Residue replacements in a nanobody against an RXLR effector WY-domain protein

The starting design was a 113-residue nanobody (VHH), modelled against a helix-and-loop surface of an Alphaproteobacteria protein annotated as an RXLR phytopathogen effector WY-domain protein. The target sequence may represent a single domain. All structures and binding outcomes described here were predicted computationally, not measured.

Target sequence: MSRARLLTLAARYVWWNPPEKVLSDQLDKLTVNVMEMGTWEDAGALLAEIGRDRFLAVLKAPPAGAISSKSLAFWHYRLGLPGDPPKASKRVFQ

Starting design: EVQLVESGGGVVQPGGSLRLSCVASRISVSLGLMAWYRQTPGNQRDWLATILPDGATGYADSVKGRFTVSRDNAKNTVYLQMNSLRPEDTALYYCRDVIRDYWGQGTLVTVSS

Computed backbone of the complex, before any changes:
Amino acid sequence: MSRARLLTLAARYVWWNPPEKVLSDQLDKLTVNVMEMGTWEDAGALLAEIGRDRFLAVLKAPPAGAISSKSLAFWHYRLGLPGDPPKASKRVFQ
Amino acid sequence: EVQLVESGGGVVQPGGSLRLSCVASRISVSLGLMAWYRQTPGNQRDWLATILPDGATGYADSVKGRFTVSRDNAKNTVYLQMNSLRPEDTALYYCRDVIRDYWGQGTLVTVSS
């Protein structure tokens, strides 16, 4: 289940690269795209398969242009973090 | 015993078009993660395109805009429409079930004047 599901998520959310390369080299890109564009089911599946550390890394240092403030706020609260969520800034610092 | 059989390869002039077919047996292409690859002698197989069960597609930069992957669920067949062919598209083309890791035998495309 886990590899087949991960390959399918890779093909769906990082569609410009081969799915196996995405899993080996681009898990960070897969994670941020799932956080921004993913359905509830797809995001839950990825979280269950790879754990929360990569999601937390996105919240700490949001890649410029890859994730909206709306998605950052959603995931901040979804992961149970205290305080105010991060915001997407002028592409780099929030 | 899953089989993938590619066909439709041949010799075509630069700028021409071909449509490749991949007929699957013992699996459903509509439920699989199907992909096209190509290979030149002495090189690794290069990924070209993927089609997901819901019909979403992805393409390598080298073929985006020129190649289109599609499928016909009733015929259990995946297609690769290749337009604006160039000499560098000359290769053996393979269909693959990515999840189960089954490959066809390949169909040869030669683009030459």

Residues are numbered sequentially along each chain, without an antibody numbering scheme. In the starting complex, binder L33 (CDR1) lay against target L7 and A11, binder L52 (CDR2) against target A11 and R12, and binder I99 (CDR3) against target A4, all helical residues. Framework W47 of the binder covered the target loop at W16, N17 and P18. Salt bridges joined binder D54 to target R12 and binder R96 to target E20.

Each round made replacements in the binder and was compared with the parent sequence, meaning the best design up to that point.

Round 1. D54->N in CDR2 was combined with R96->W in CDR3. The original residues formed the salt bridges to target R12 and E20, respectively. The variant ranked far lower than the parent sequence and was dropped. The model could not place it reliably on the target. Neither asparagine nor tryptophan is charged, so loss of the ion pairs was a likely cause, although the two replacements could not be judged separately.

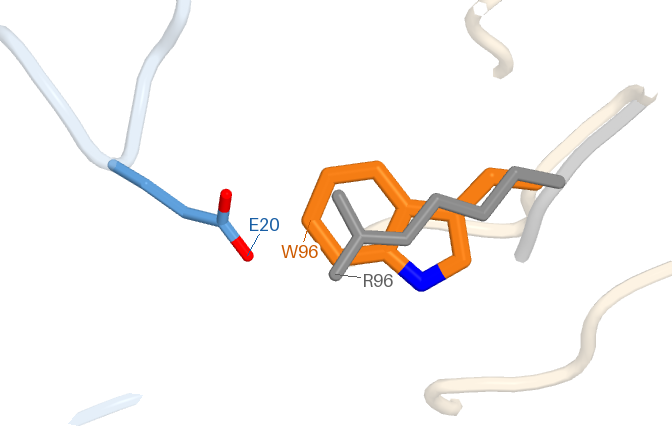
R96->W beside target E20, with the old side chain in gray, the new one in orange and target residues in blue. Only one of the repeated predictions is pictured each time, with dashes for its possible hydrogen bonds; the text goes by what most predictions agree on, which may be fewer bonds.

Round 2. I99->T altered the CDR3 residue that rested on target A4. By the model, this variant was less likely to bind, and I99 was retained. No dependable binding geometry emerged. Threonine is branched like isoleucine but smaller and more polar, and its hydroxyl was probably a poor partner for the alanine methyl group.

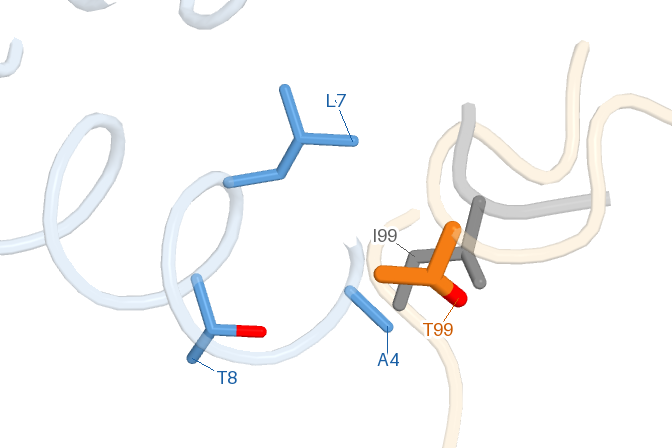
I99->T with target A4, L7 and T8.

Round 3. V98->I lengthened a CDR3 side chain that only grazed target L7. The variant was expected to be a stronger binder and became the parent sequence. I98 packed against target P19. The additional carbon apparently let the side chain reach the nonpolar proline ring, replacing a marginal contact with a fuller one.

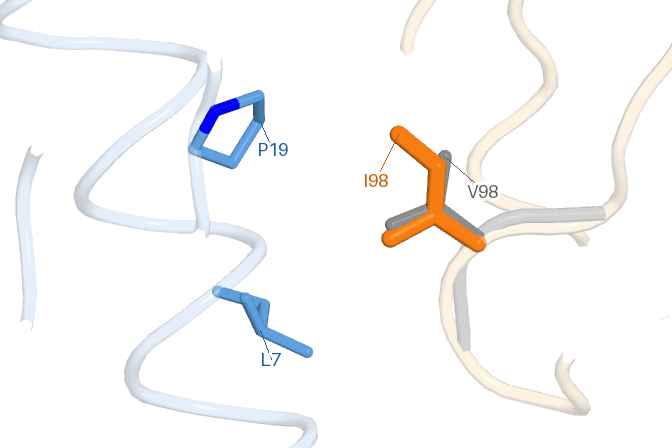
V98->I with target L7 and P19.

Round 4. A56->P in CDR2 was paired with D101->N in CDR3. Neither original residue had a persistent contact with the target. The pair ranked higher, and both replacements were carried forward. P56 lightly touched target R12, while N101 remained out of contact. Proline may have stiffened the loop bearing binder D54, but the removal of a negative charge at position 101 could also have contributed.

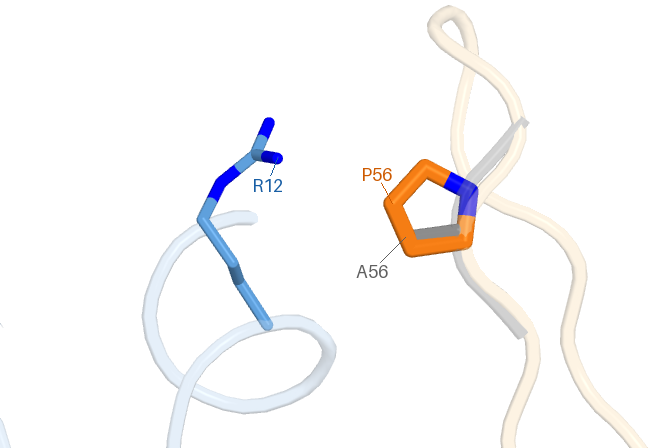
A56->P beside target R12.

Round 5. S28->L placed a larger, nonpolar side chain in CDR1, where the serine had no consistent target partner. The ranking was essentially unchanged, and the parent sequence was kept. The leucine found no partner either, suggesting that this position lay too far from the target for added bulk to matter.

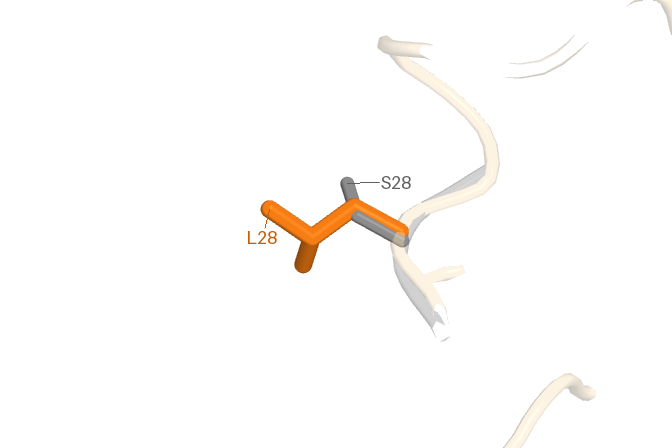
S28->L, with no target residue near enough to be drawn.

Round 6. R100->G removed a long, positively charged CDR3 side chain that made no lasting target contact. The model rated the variant about as likely to bind as the parent sequence, and it was not adopted. G100 also stayed clear of the target. Although it directly followed binder I99, the arginine appeared to contribute little to the interface.

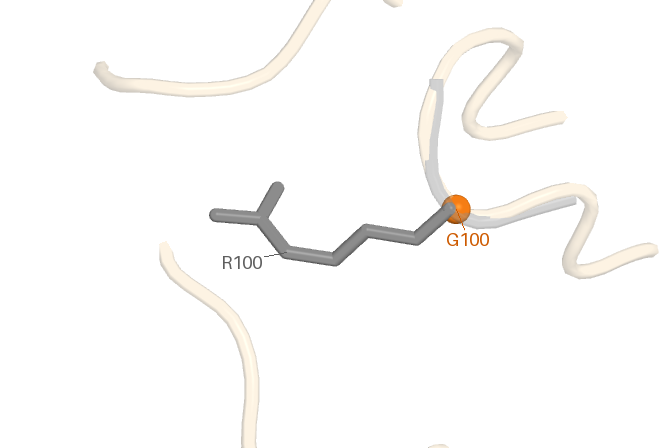
R100->G, with no target residue within drawing range.

Round 7. S28->L and R100->G were made together, at two positions that did not engage the target. The combination ranked about level with the parent sequence, which stayed in place. Neither new residue gained a stable contact, and there was no sign that the two individually neutral replacements cooperated.

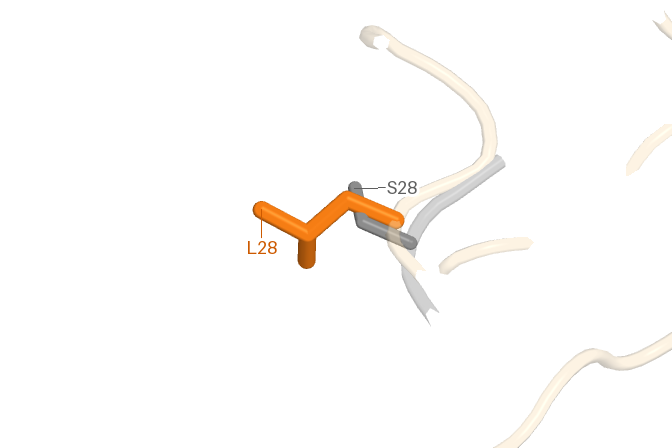
S28->L in the double variant, with no target residue close enough to show.

Round 8. D54->Q and R96->K changed the residues paired with target R12 and E20. This variant was expected to be a much weaker binder and was discarded. K96 still formed a salt bridge with target E20, whereas Q54 had no sustained contact. That pattern pointed to the lost negative charge opposite target R12, in line with round 1. However, lysine offers fewer hydrogen-bonding options than arginine, so a cost at position 96 could not be excluded.

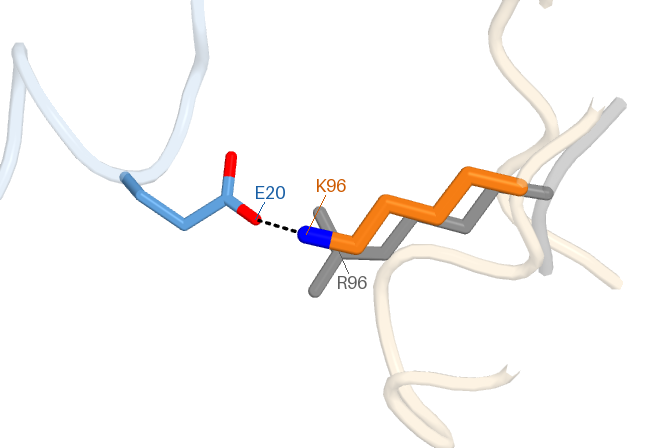
R96->K beside target E20.

Round 9. P56->G in CDR2 was combined with I98->V in CDR3. The proline had brushed target R12, and the isoleucine had packed against target P19. The result ranked far lower, so both parent residues were retained. G56 lost touch with the target, and V98 returned to its glancing contact with target L7. The shorter side chain presumably gave up the gain of round 3, and glycine may additionally have loosened CDR2.

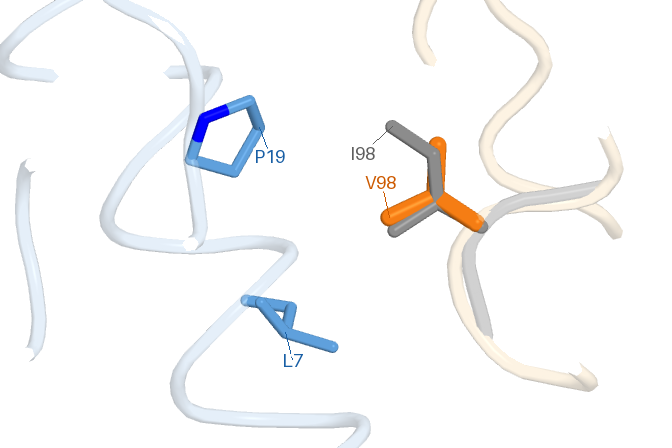
I98->V with target L7 and P19.

Round 10. G58->D added an acidic side chain in CDR2, where the glycine just reached target W15. By the model, binding became far less likely, and the replacement was rejected. The variant had no well-defined position on the target. Glycine has no side chain and can sit very close to a neighbouring surface, so the aspartate may have crowded the target loop around W15.

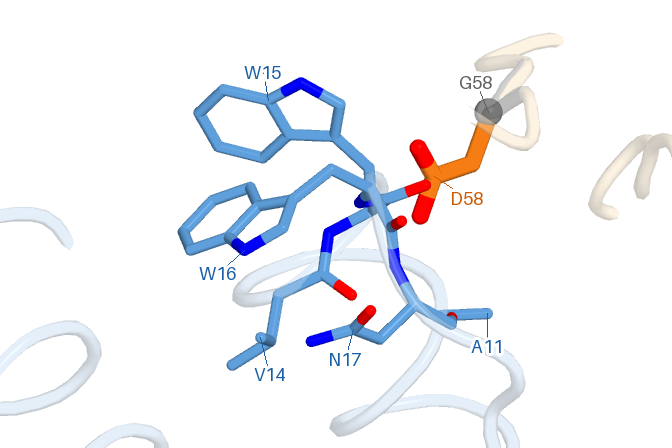
G58->D, overlaid on the parent sequence's pose, with target A11, V14, W15, W16 and N17.

Round 11. G58->Y put an aromatic ring at the same position, beside target W15. The variant ranked far below the parent sequence and was set aside. Again, the complex could not be modelled with confidence. Tyrosine can pack well with tryptophan when space allows. Because a small charged residue and a large neutral one both fared badly, lack of room or a backbone preference for glycine was a better explanation than charge.

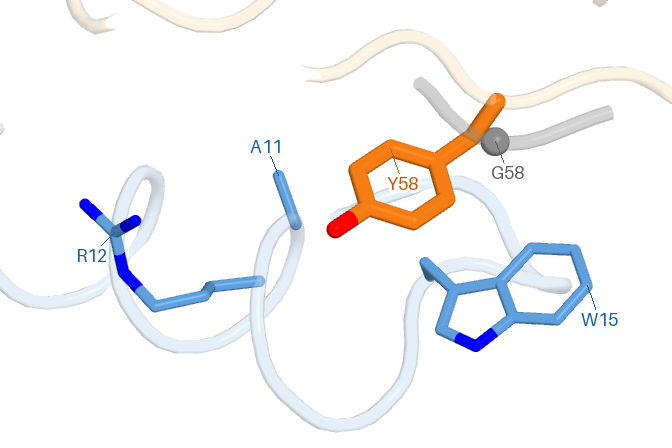
G58->Y with target A11, R12 and W15.

Round 12. S28->I in CDR1 accompanied G58->Y in CDR2. The serine was out of contact, and the glycine lay at the edge of target W15. A much weaker binder was predicted, leaving the parent sequence unchanged. The binding orientation was uncertain. G58->Y alone had produced a similarly large drop and was probably sufficient to explain this one.

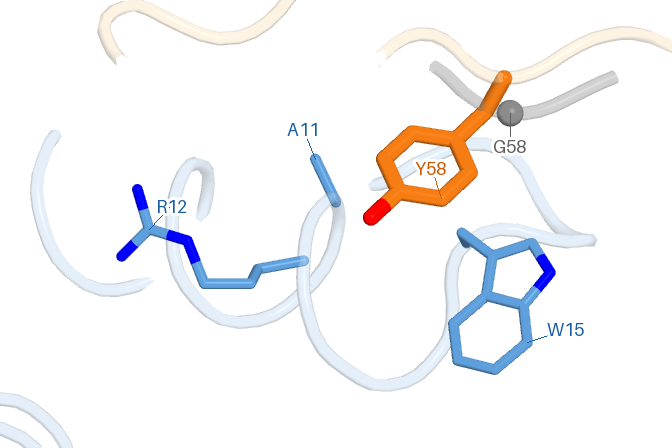
G58->Y in the double variant, with target A11, R12 and W15.

Round 13. G32->D in CDR1 was combined with P56->I and G58->Y in CDR2. G32 had no regular target contact, while P56 and G58 lightly touched target R12 and W15, respectively. The model found this variant far less likely to bind, and none of the replacements was kept. It gave no trustworthy complex. Since G58->Y was again present, little could be inferred about the other two replacements.

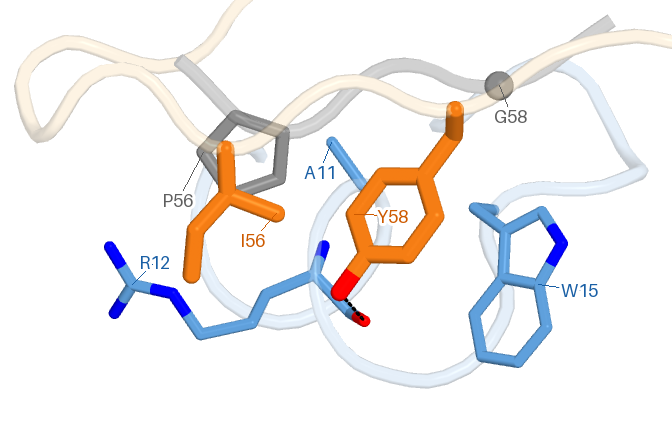
G58->Y and P56->I with target A11, R12 and W15.

Round 14. S28->I was tested alone, at the CDR1 position where serine did not engage the target. The variant was expected to bind about as well as the parent sequence and did not displace it. Isoleucine, like leucine, formed no persistent contact. This supported attributing the drop in round 12 to the tyrosine.

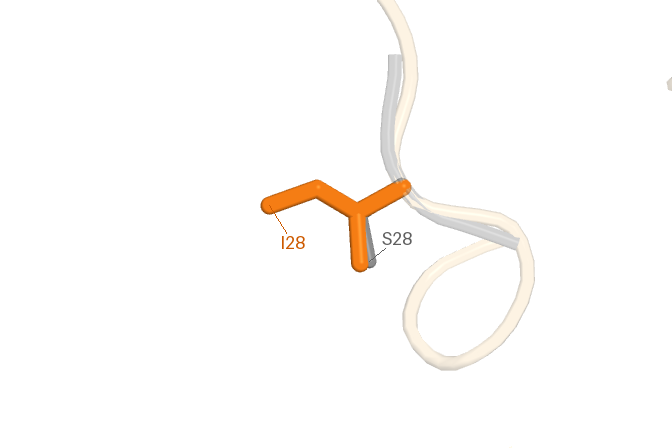
S28->I, with no target residue near enough to appear.

Round 15. S28->L and G32->D in CDR1 were made along with I98->L in CDR3. Of the original residues, only I98 had a settled contact, with target P19. The variant ranked higher and became the parent sequence with all three replacements. L98 maintained the packing against target P19, while L28 and D32 had no stable target partners. The contacts therefore did not explain the gain. S28->L had been neutral alone, which suggested a role for leucine's different branching at position 98 or for the aspartate at position 32, but neither was isolated.

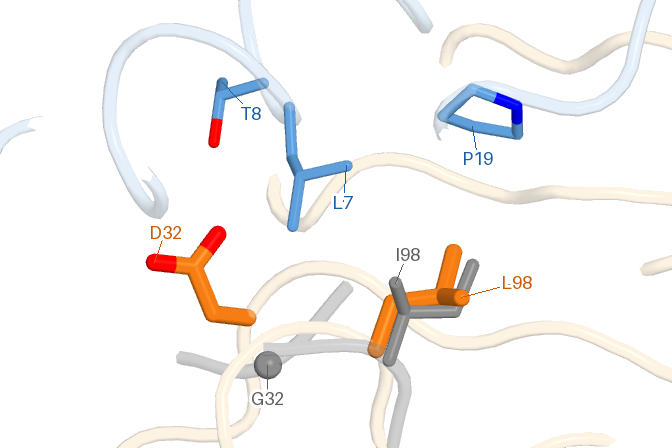
I98->L and G32->D with target L7, T8 and P19.

Round 16. L52->F and D54->T in CDR2 were combined with I99->T in CDR3. L52 had lain against target A11 and R12, D54 had paired with target R12, and I99 had covered target A4. The variant was expected to be a far weaker binder and was not carried forward. Its placement on the target was unresolved. I99->T had been unfavorable alone, and D54->T again removed the charge facing target R12. The phenylalanine may have been too bulky, but its own effect remained unknown.

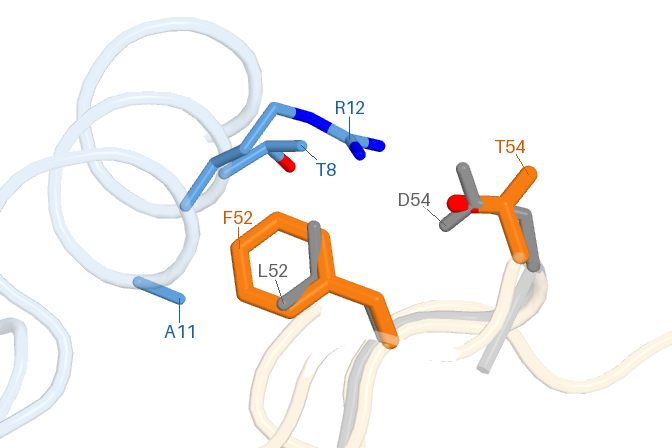
L52->F and D54->T, overlaid on the parent sequence's pose, with target T8, A11 and R12.

The best design overall came from round 15. It differed from the start by S28->L, G32->D, A56->P, V98->L and D101->N, and it ranked far higher. Its confidently predicted interface preserved the starting contacts and added binder L98 against target P19.

Final design: EVQLVESGGGVVQPGGSLRLSCVASRILVSLDLMAWYRQTPGNQRDWLATILPDGPTGYADSVKGRFTVSRDNAKNTVYLQMNSLRPEDTALYYCRDLIRNYWGQGTLVTVSS

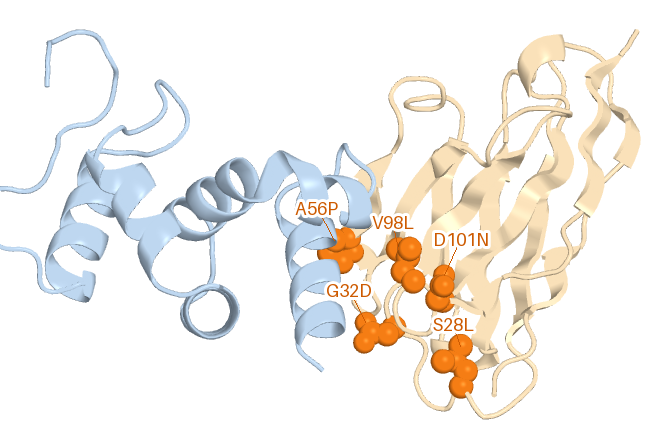
The final complex, with the target in pale blue, the binder in pale orange and side chains that differ from the start as orange spheres.

For this target, the predictions favored nonpolar packing supported by complementary charges. Binder position 98 did better with isoleucine or leucine, long enough to reach target P19, than with valine, and position 99 preferred isoleucine to threonine against target A4. Binder L33 and L52 covered the target helix at L7, A11 and R12, and binder W47 covered the target loop from W16 to P18, although none of these was tested alone. The predictions also favored keeping acidic binder D54 opposite target R12 and basic binder R96 opposite target E20, with the caveat that both were only ever replaced in combination.

Binder position 58, next to target W15, was best left as glycine, and proline at position 56 was compatible with the highest-ranking designs. The replacements tried at binder positions 28 and 100 made little difference by themselves. The changes to avoid, by the model, were adding a side chain at position 58, removing the charges that form the salt bridges, and making the CDR3 packing residues shorter or more polar.